# Nanobody mutants against an ASCH domain-containing protein

The target is an ASCH domain-containing protein from Paeniclostridium sordellii.

Target sequence: MKHIMHLKNDYFNLIDKNLKSIELRIYDQKRRLISVGDNIEFVNSLDAKTSILVEVTNIEIFRSFKDLIEHTDKKLLGWAHLSEDTILDKLREIYSIDDENKFGVVKITFKKIER

Starting nanobody (VHH), numbered sequentially along the chain: QVQLQESGGGLVQPGGSLRLSCAASGDLSNLIDVGWYRQSPGKQRELVATIPVNNTAKHVYSVKGRFTISRENAKNAWYLQMNSLKPEDTGVYYCHAFLRRPRSSWGQGTQVTVSS

Predicted starting complex, target first:
Amino acid sequence: MKHIMHLKNDYFNLIDKNLKSIELRIYDQKRRLISVGDNIEFVNSLDAKTSILVEVTNIEIFRSFKDLIEHTDKKLLGWAHLSEDTILDKLREIYSIDDENKFGVVKITFKKIER
Amino acid sequence: QVQLQESGGGLVQPGGSLRLSCAASGDLSNLIDVGWYRQSPGKQRELVATIPVNNTAKHVYSVKGRFTISRENAKNAWYLQMNSLKPEDTGVYYCHAFLRRPRSSWGQGTQVTVSS
């Protein structure tokens, strides 16, 4: 099954260079449909004509972004140079604490599909 | 249609343990994940633990080592082992199945009360 997800240009480029291989989201209804072996088409938010196709290799669900980050190599998220606290602050600006508590969070590990 | 029935709730002292069970019946062919939610007094229903059914991925991490979800595929059942219980764990616990279609199915809930 193929899923479409949008990424900001900086993170899109990190995936393209094989520097980012983990994405995190709220475990909402759309994310619950993603299974290991599925494909994700990441679309560049800056340029909707460009996309990267990846295969999901692992799915892990956590109660909170804090727990997720504690179990994740920050380099693979694209945040090698940020502290854990800074990462959590950025996530708080994007995702509400109410949604995090209600749904939990998901760690999606993937590999780029080579031509 | 999927029907879910919880069991195992009750009154327990702080530091104690409970094991919740969920028995599922009906058409489970579209099952995506299973789990447990809770609703404490005055709060919204929140995720406690969940486990995808069609992934080969690792066990789902729920509550800092105190709660463990497990699934018994042969019996269409899943469990929540709750250890080191605290008063803030008090609430109604619901088992949940998420399906590709129709989507969510919920149990009726089982009361867990942690009180000295």

All structures and binding changes reported here are predictions of a computational model, not experimental observations.

## 1. Phe98→Ala

Phe98, in the binder's CDR3, packs against Gln29 and Arg32 on a target helix. One would expect the Phe98→Ala mutant to bind far more weakly than the starting design, which serves as the template until a better design replaces it.

The mutant cannot be placed on the target with confidence. Alanine is probably too short to cover the aliphatic portions of these two side chains. The template is unchanged.

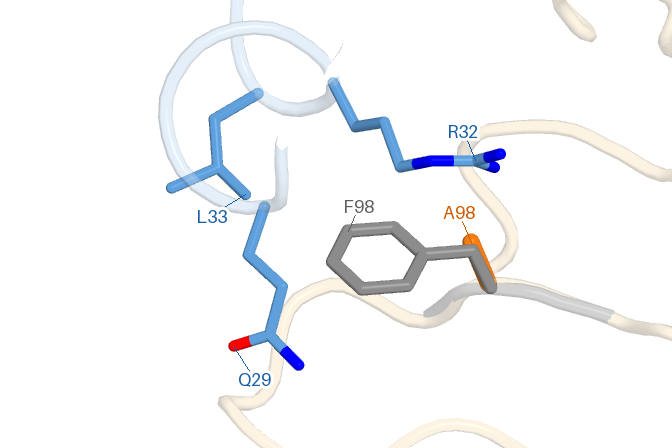
Phe98→Ala laid onto the template's pose near target Gln29, Arg32 and Leu33, with the old side chain gray, the new one orange and target residues blue. Here and below, any dashes link polar atoms that lie close in one sampled model; a bond that most other predictions lack is treated as absent in the text.

## 2. Asp33→Tyr/His96→Gly

Binder Asp33, in CDR1, hydrogen-bonds to target Tyr27 and forms a salt bridge with target Arg32, which His96 of CDR3 only grazes. Predicted binding strength for Asp33→Tyr/His96→Gly is far lower than for the template.

No reliable binding mode emerges. A bulky ring in place of a compact polar group may crowd Arg32, and glycine may loosen the base of CDR3, but these effects cannot be separated. Both mutations are dropped.

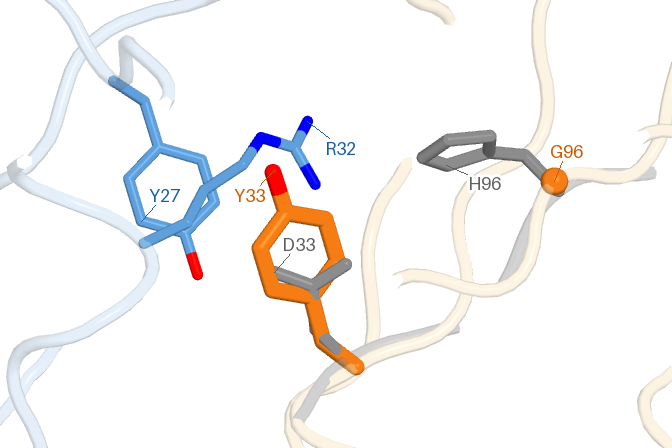
Asp33→Tyr/His96→Gly laid onto the template's pose, with target Tyr27 and Arg32.

## 3. Phe98→Tyr

This mutation adds a hydroxyl to the binder ring that rests on target Gln29 and Arg32. If Phe98→Tyr is made, binding is predicted to be poorer.

The predicted loss is smaller than with alanine, though the pose is again uncertain. The site may need nonpolar bulk yet have little room for a longer ring with a polar tip. Phe98 stays.

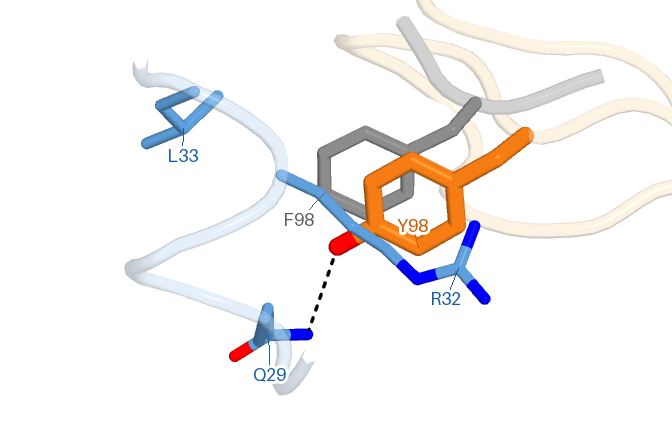
Phe98→Tyr, with target Gln29, Arg32 and Leu33.

## 4. Thr50→Val/Arg100→Lys

Binder Thr50, in CDR2, packs against target Tyr27 and Ile61, while Arg100, in CDR3, brushes target Met1 and Leu33. Given Thr50→Val/Arg100→Lys, the binder is predicted to bind much better.

The pose shifts, leaving Val50 in light contact with target Tyr27, Arg32 and Ile61, and Lys100 with Gln29. Binder Ile32 now packs on target Gln29, binder Tyr37 hydrogen-bonds to the backbone of target Lys102, and binder Leu47 rests on target Gly104. Binder Asp33 loses its hydrogen bond to target Tyr27, and Leu47 loses its backbone bonds to target Arg63 and Asn101.

Valine has threonine's shape without the hydroxyl, which may suit these largely nonpolar neighbors, although neither mutation can be credited alone. This mutant becomes the template.

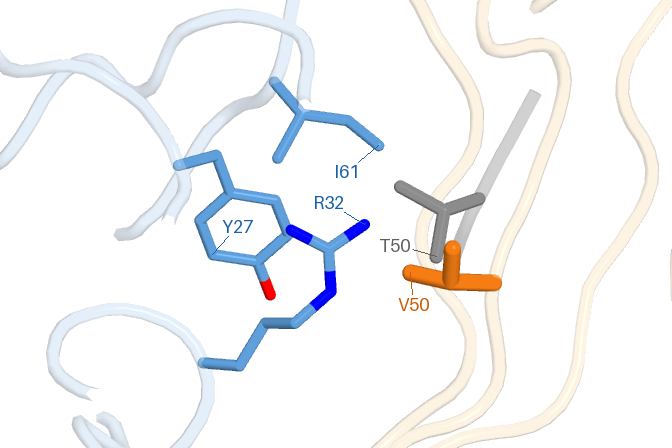
Thr50→Val, with target Tyr27, Arg32 and Ile61.

## 5. Arg103→Gly

Binder Arg103, in CDR3, hydrogen-bonds to target Gln29. With Arg103→Gly, predicted binding deteriorates relative to the template.

Gly103 has no persistent target contact, and the pose shifts. The contacts that binder Ile32, Tyr37 and Leu47 gained in mutant 4 disappear, and the earlier hydrogen bonds of Asp33 and Leu47 return. Removing the whole side chain may leave CDR3 too flexible to support the newer arrangement. Arg103 is retained.

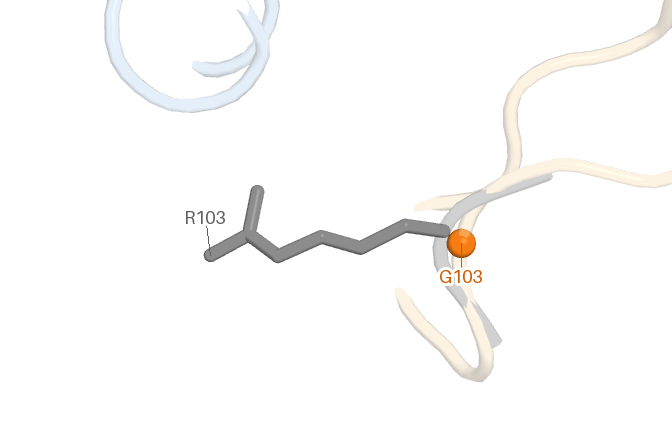
Arg103→Gly, with the template laid onto the mutant's pose and no target residue close enough to be drawn.

## 6. Asp33→Ala/Pro52→Arg

Binder Asp33 packs against target Arg32 and forms a salt bridge with it. Pro52, in CDR2, lightly touches target Tyr27 and Arg32. One would expect Asp33→Ala/Pro52→Arg to bind far more weakly than the template.

The model finds no dependable pose. Alanine offers Arg32 no polar partner, and the added arginine could repel it, so either or both may be responsible. Neither is kept.

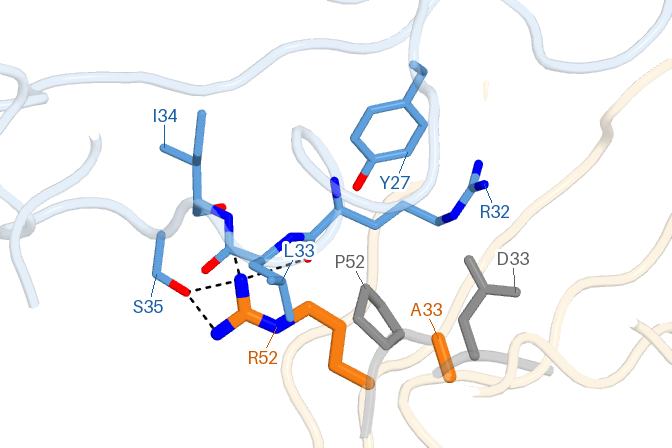
Asp33→Ala/Pro52→Arg, with target Tyr27, Arg32, Leu33, Ile34 and Ser35.

## 7. Val50→Trp/Phe98→Ile

Binder Val50 sits loosely against target Tyr27, Arg32 and Ile61, and Phe98 packs on target Gln29, Arg32 and Phe103. Binding strength for Val50→Trp/Phe98→Ile seems, in the model, lower than for the template.

The binder adopts a different pose. Trp50 packs on target Ile61, Arg63, Phe103 and Gly104, with hydrogen bonds to Arg63 and the Lys102 backbone, while Ile98 lies on target Tyr27 and Arg32. The large indole may force this rearrangement, or branched isoleucine may fit the helix poorly. Extensive new contacts need not mean a better fit, and the template stands.

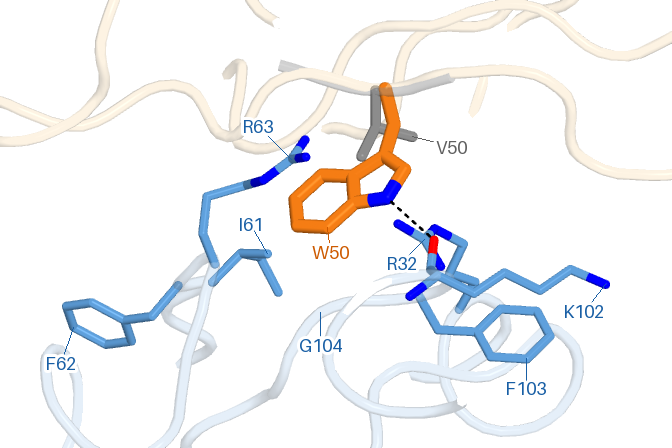
Val50→Trp, with the template laid onto the mutant's pose, near target Ile61, Arg63, Lys102, Phe103 and Gly104.

## 8. Pro52→Thr

Binder Pro52 makes only glancing contact with target Tyr27 and Arg32. If Pro52→Thr is made, binding is expected to be better.

Thr52 has no lasting target contact, and binder Asn55 loses its hydrogen bonds to target Ser35 and the Ile34 backbone. The contacts therefore do not explain the gain. One possibility is that a small, neutral residue without proline's ring lets CDR2 settle more easily. The mutant becomes the template.

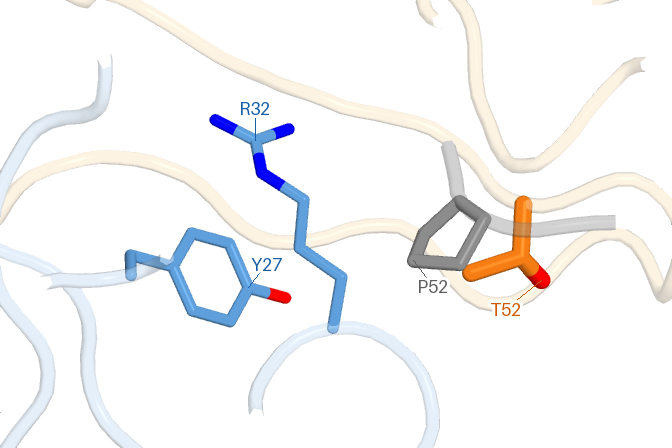
Pro52→Thr, with target Tyr27 and Arg32.

## 9. Lys58→Leu/Phe98→Met

Binder Lys58, in CDR2, lies across Ile59 and Ile61 on a target strand, and Phe98 covers target Gln29, Arg32 and Phe103. With Lys58→Leu/Phe98→Met, the binder is predicted to bind better.

Leu58 packs on target Ile61, and Met98 keeps the phenylalanine's partners. Binder Leu47 also reaches Ile61, and binder Asn54 gains a hydrogen bond to target Ser35. Leucine plausibly suits the hydrophobic strand better than a charged lysine, while flexible methionine may supply the nonpolar bulk needed at position 98. Their separate contributions are unknown, and both enter the template.

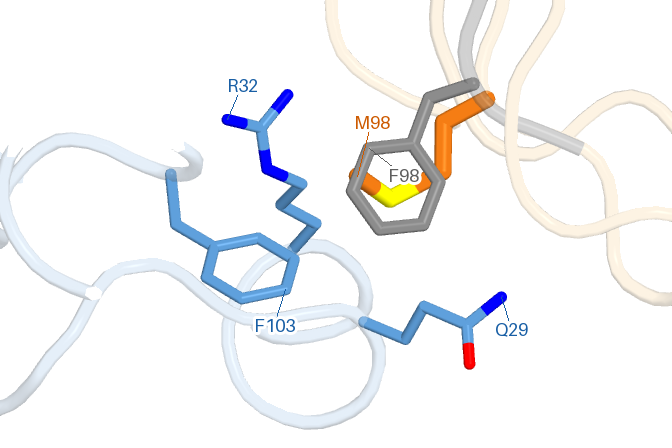
Phe98→Met, with target Gln29, Arg32 and Phe103.

## 10. Arg103→Leu

In the current template, binder Arg103 packs against target Gln29. With Arg103→Leu, predicted binding holds steady.

Leu103 keeps that contact and also meets target Phe103. The positive charge appears dispensable, so the glycine result more likely reflects the absence of any side chain. The template keeps arginine.

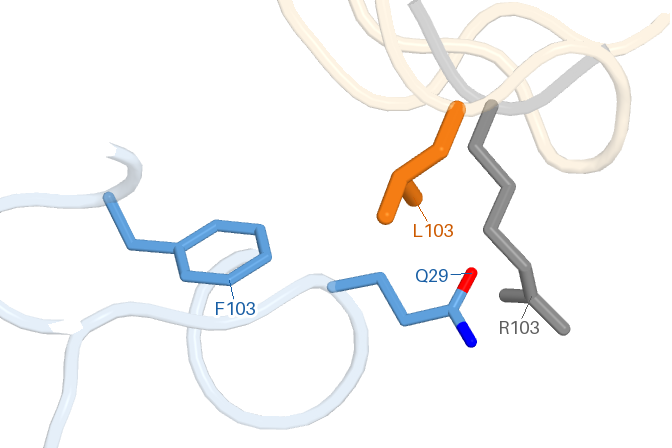
Arg103→Leu, with target Gln29 and Phe103.

## 11. Val53→Tyr/Leu99→Thr

Binder Val53, in CDR2, skims target Arg32, Leu33 and Ser35, and Leu99, in CDR3, skims target Gln29. One would expect Val53→Tyr/Leu99→Thr to bind about as tightly as the template.

Tyr53 packs on target Leu33 and hydrogen-bonds to its backbone, while Thr99 remains marginal. The new contacts may be too exposed to add much, or the mutations may offset each other. Neither is carried forward.

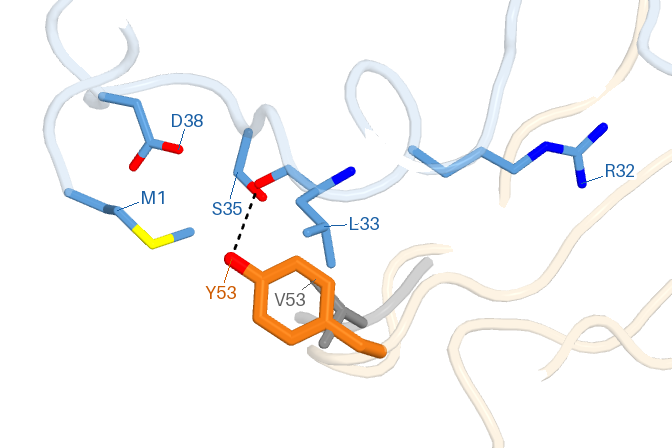
Val53→Tyr, with target Met1, Arg32, Leu33, Ser35 and Asp38.

## 12. His59→Arg

Binder His59, in CDR2, has only slight contact with target Ile61. Predicted binding strength for His59→Arg is lower than for the template.

Arg59 touches Ile61 just as lightly, and binder Pro102 gains packing on target Gln29, so the contacts give no clear explanation. A long cation may be unwelcome beside this hydrophobic strand. His59 stays.

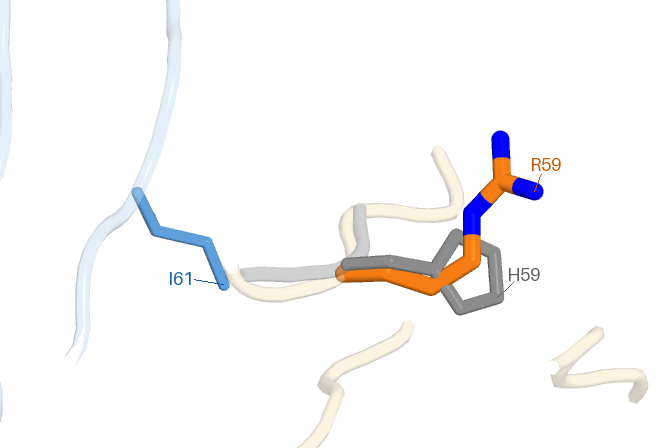
His59→Arg, with target Ile61.

## 13. Leu99→Phe/Arg103→Ser

Both CDR3 residues face target Gln29, Leu99 loosely and Arg103 more closely. If Leu99→Phe/Arg103→Ser is made, computed binding is comparable to the template's.

Phe99 and Ser103 each only graze Gln29. Unless the mutations compensate for one another, position 99 appears permissive and even a small side chain suffices at 103. The template is unchanged.

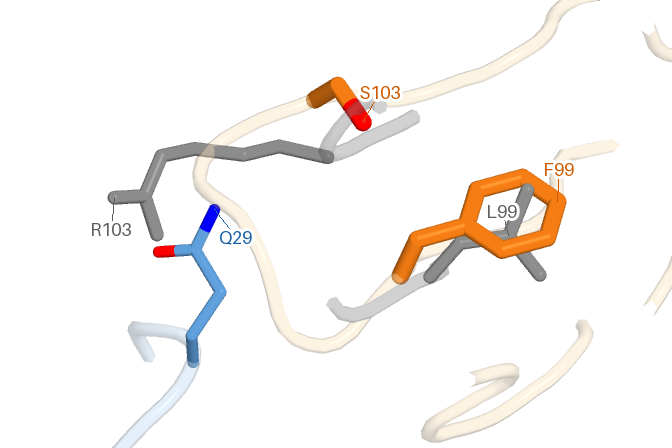
Leu99→Phe/Arg103→Ser, with target Gln29.

## 14. Asp33→Ser

Binder Asp33 still packs against target Arg32 and pairs with its charge. Given Asp33→Ser, the binder is predicted to bind better.

Ser33 hydrogen-bonds to Arg32, and binder Thr52 now packs on the same arginine. Binder Asn54 trades its bond to target Ser35 for one to the backbone of target Leu33, and binder Arg38 no longer lies near the like charge of target Arg63.

The salt bridge is evidently not required in this template. Serine may provide a polar partner at a lower desolvation cost than aspartate. The earlier tyrosine and alanine mutants are consistent with a preference for small polar residues, though each carried a second mutation. This mutant becomes the template.

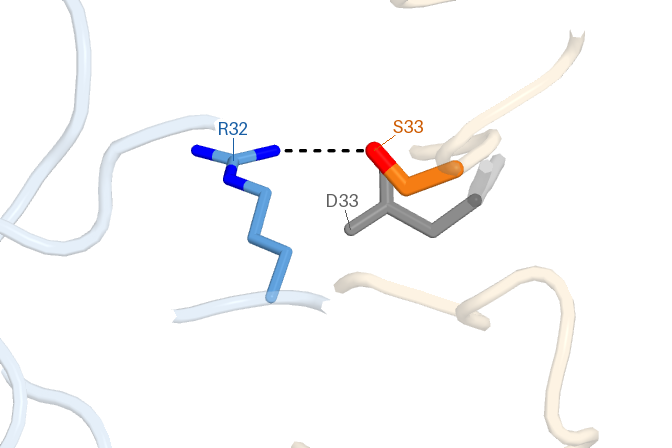
Asp33→Ser, with target Arg32.

## 15. His96→Tyr

Binder His96 lies at the fringe of the contact with target Arg32. With His96→Tyr, predicted binding stays level with the template.

Tyr96 is equally peripheral, which suggests that either ring fits without engaging the arginine closely. His96 is retained.

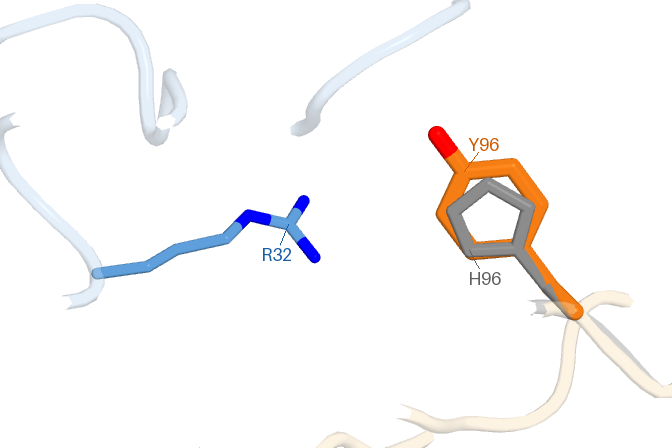
His96→Tyr, with target Arg32.

## 16. Ile32→Ser

Binder Ile32, in CDR1, packs against target Gln29. One would expect Ile32→Ser to bind more weakly than the template.

Ser32 still meets Gln29, binder Ser33 adds packing on target Arg32, and binder Asn54 regains its hydrogen bond to target Ser35. These additions apparently fail to replace isoleucine's larger nonpolar surface, which may cover Gln29 or support CDR1. Ile32 stays.

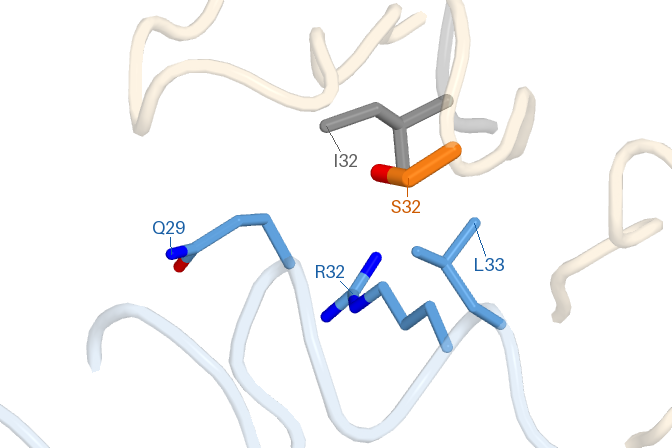
Ile32→Ser, with target Gln29, Arg32 and Leu33.

## Final design and the target's preferences

The best design overall is mutant 14, which carries Asp33→Ser/Thr50→Val/Pro52→Thr/Lys58→Leu/Phe98→Met/Arg100→Lys. Its interface is modelled with confidence, and it is predicted to bind far better than the starting nanobody.

Final sequence: QVQLQESGGGLVQPGGSLRLSCAASGDLSNLISVGWYRQSPGKQRELVAVITVNNTALHVYSVKGRFTISRENAKNAWYLQMNSLKPEDTGVYYCHAMLKRPRSSWGQGTQVTVSS

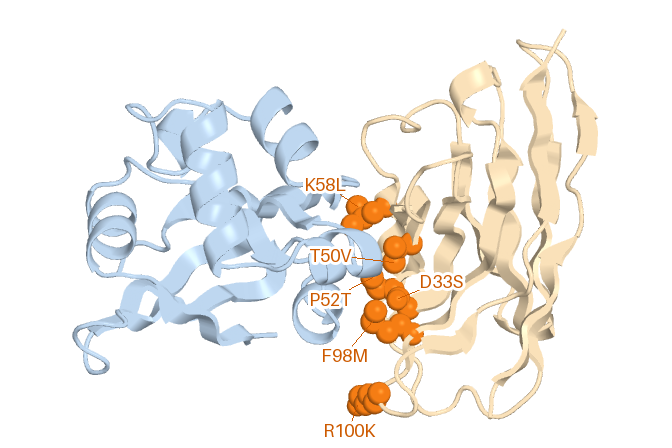
The final complex, with the target pale blue, the binder pale orange and side chains that differ from the start as orange spheres.

Around the target helix bearing Gln29 and Arg32, the predictions favor nonpolar cover combined with neutral hydrogen bonding. Binder position 98 suits methionine or phenylalanine, packed against Gln29, Arg32 and target Phe103, and binder position 32 suits isoleucine against Gln29. Target Arg32 hydrogen-bonds to binder Ser33 and Tyr37, with the small Thr52 packed alongside.

Along the target strand from Ile59 to Phe62, the favored surface is hydrophobic, formed by binder Leu47, Leu58, Val60 and Tyr61, with Val50 nearby on target Tyr27. Binder Tyr61 also pairs its backbone with that of target Ile61, and binder Glu46 forms a salt bridge with target Arg63. The framework residues among these were never varied, and Val50 and Leu58 were each introduced with a second mutation.

Binder positions 53, 96, 99 and 103 appear more tolerant, but no substitution there brings a predicted gain. The predictions argue against alanine or tyrosine at binder position 98, serine at 32, arginine at 59 and glycine at 103. On the less direct evidence of double mutants, they also disfavor tyrosine or alanine at 33, tryptophan at 50, arginine at 52, glycine at 96 and isoleucine at 98.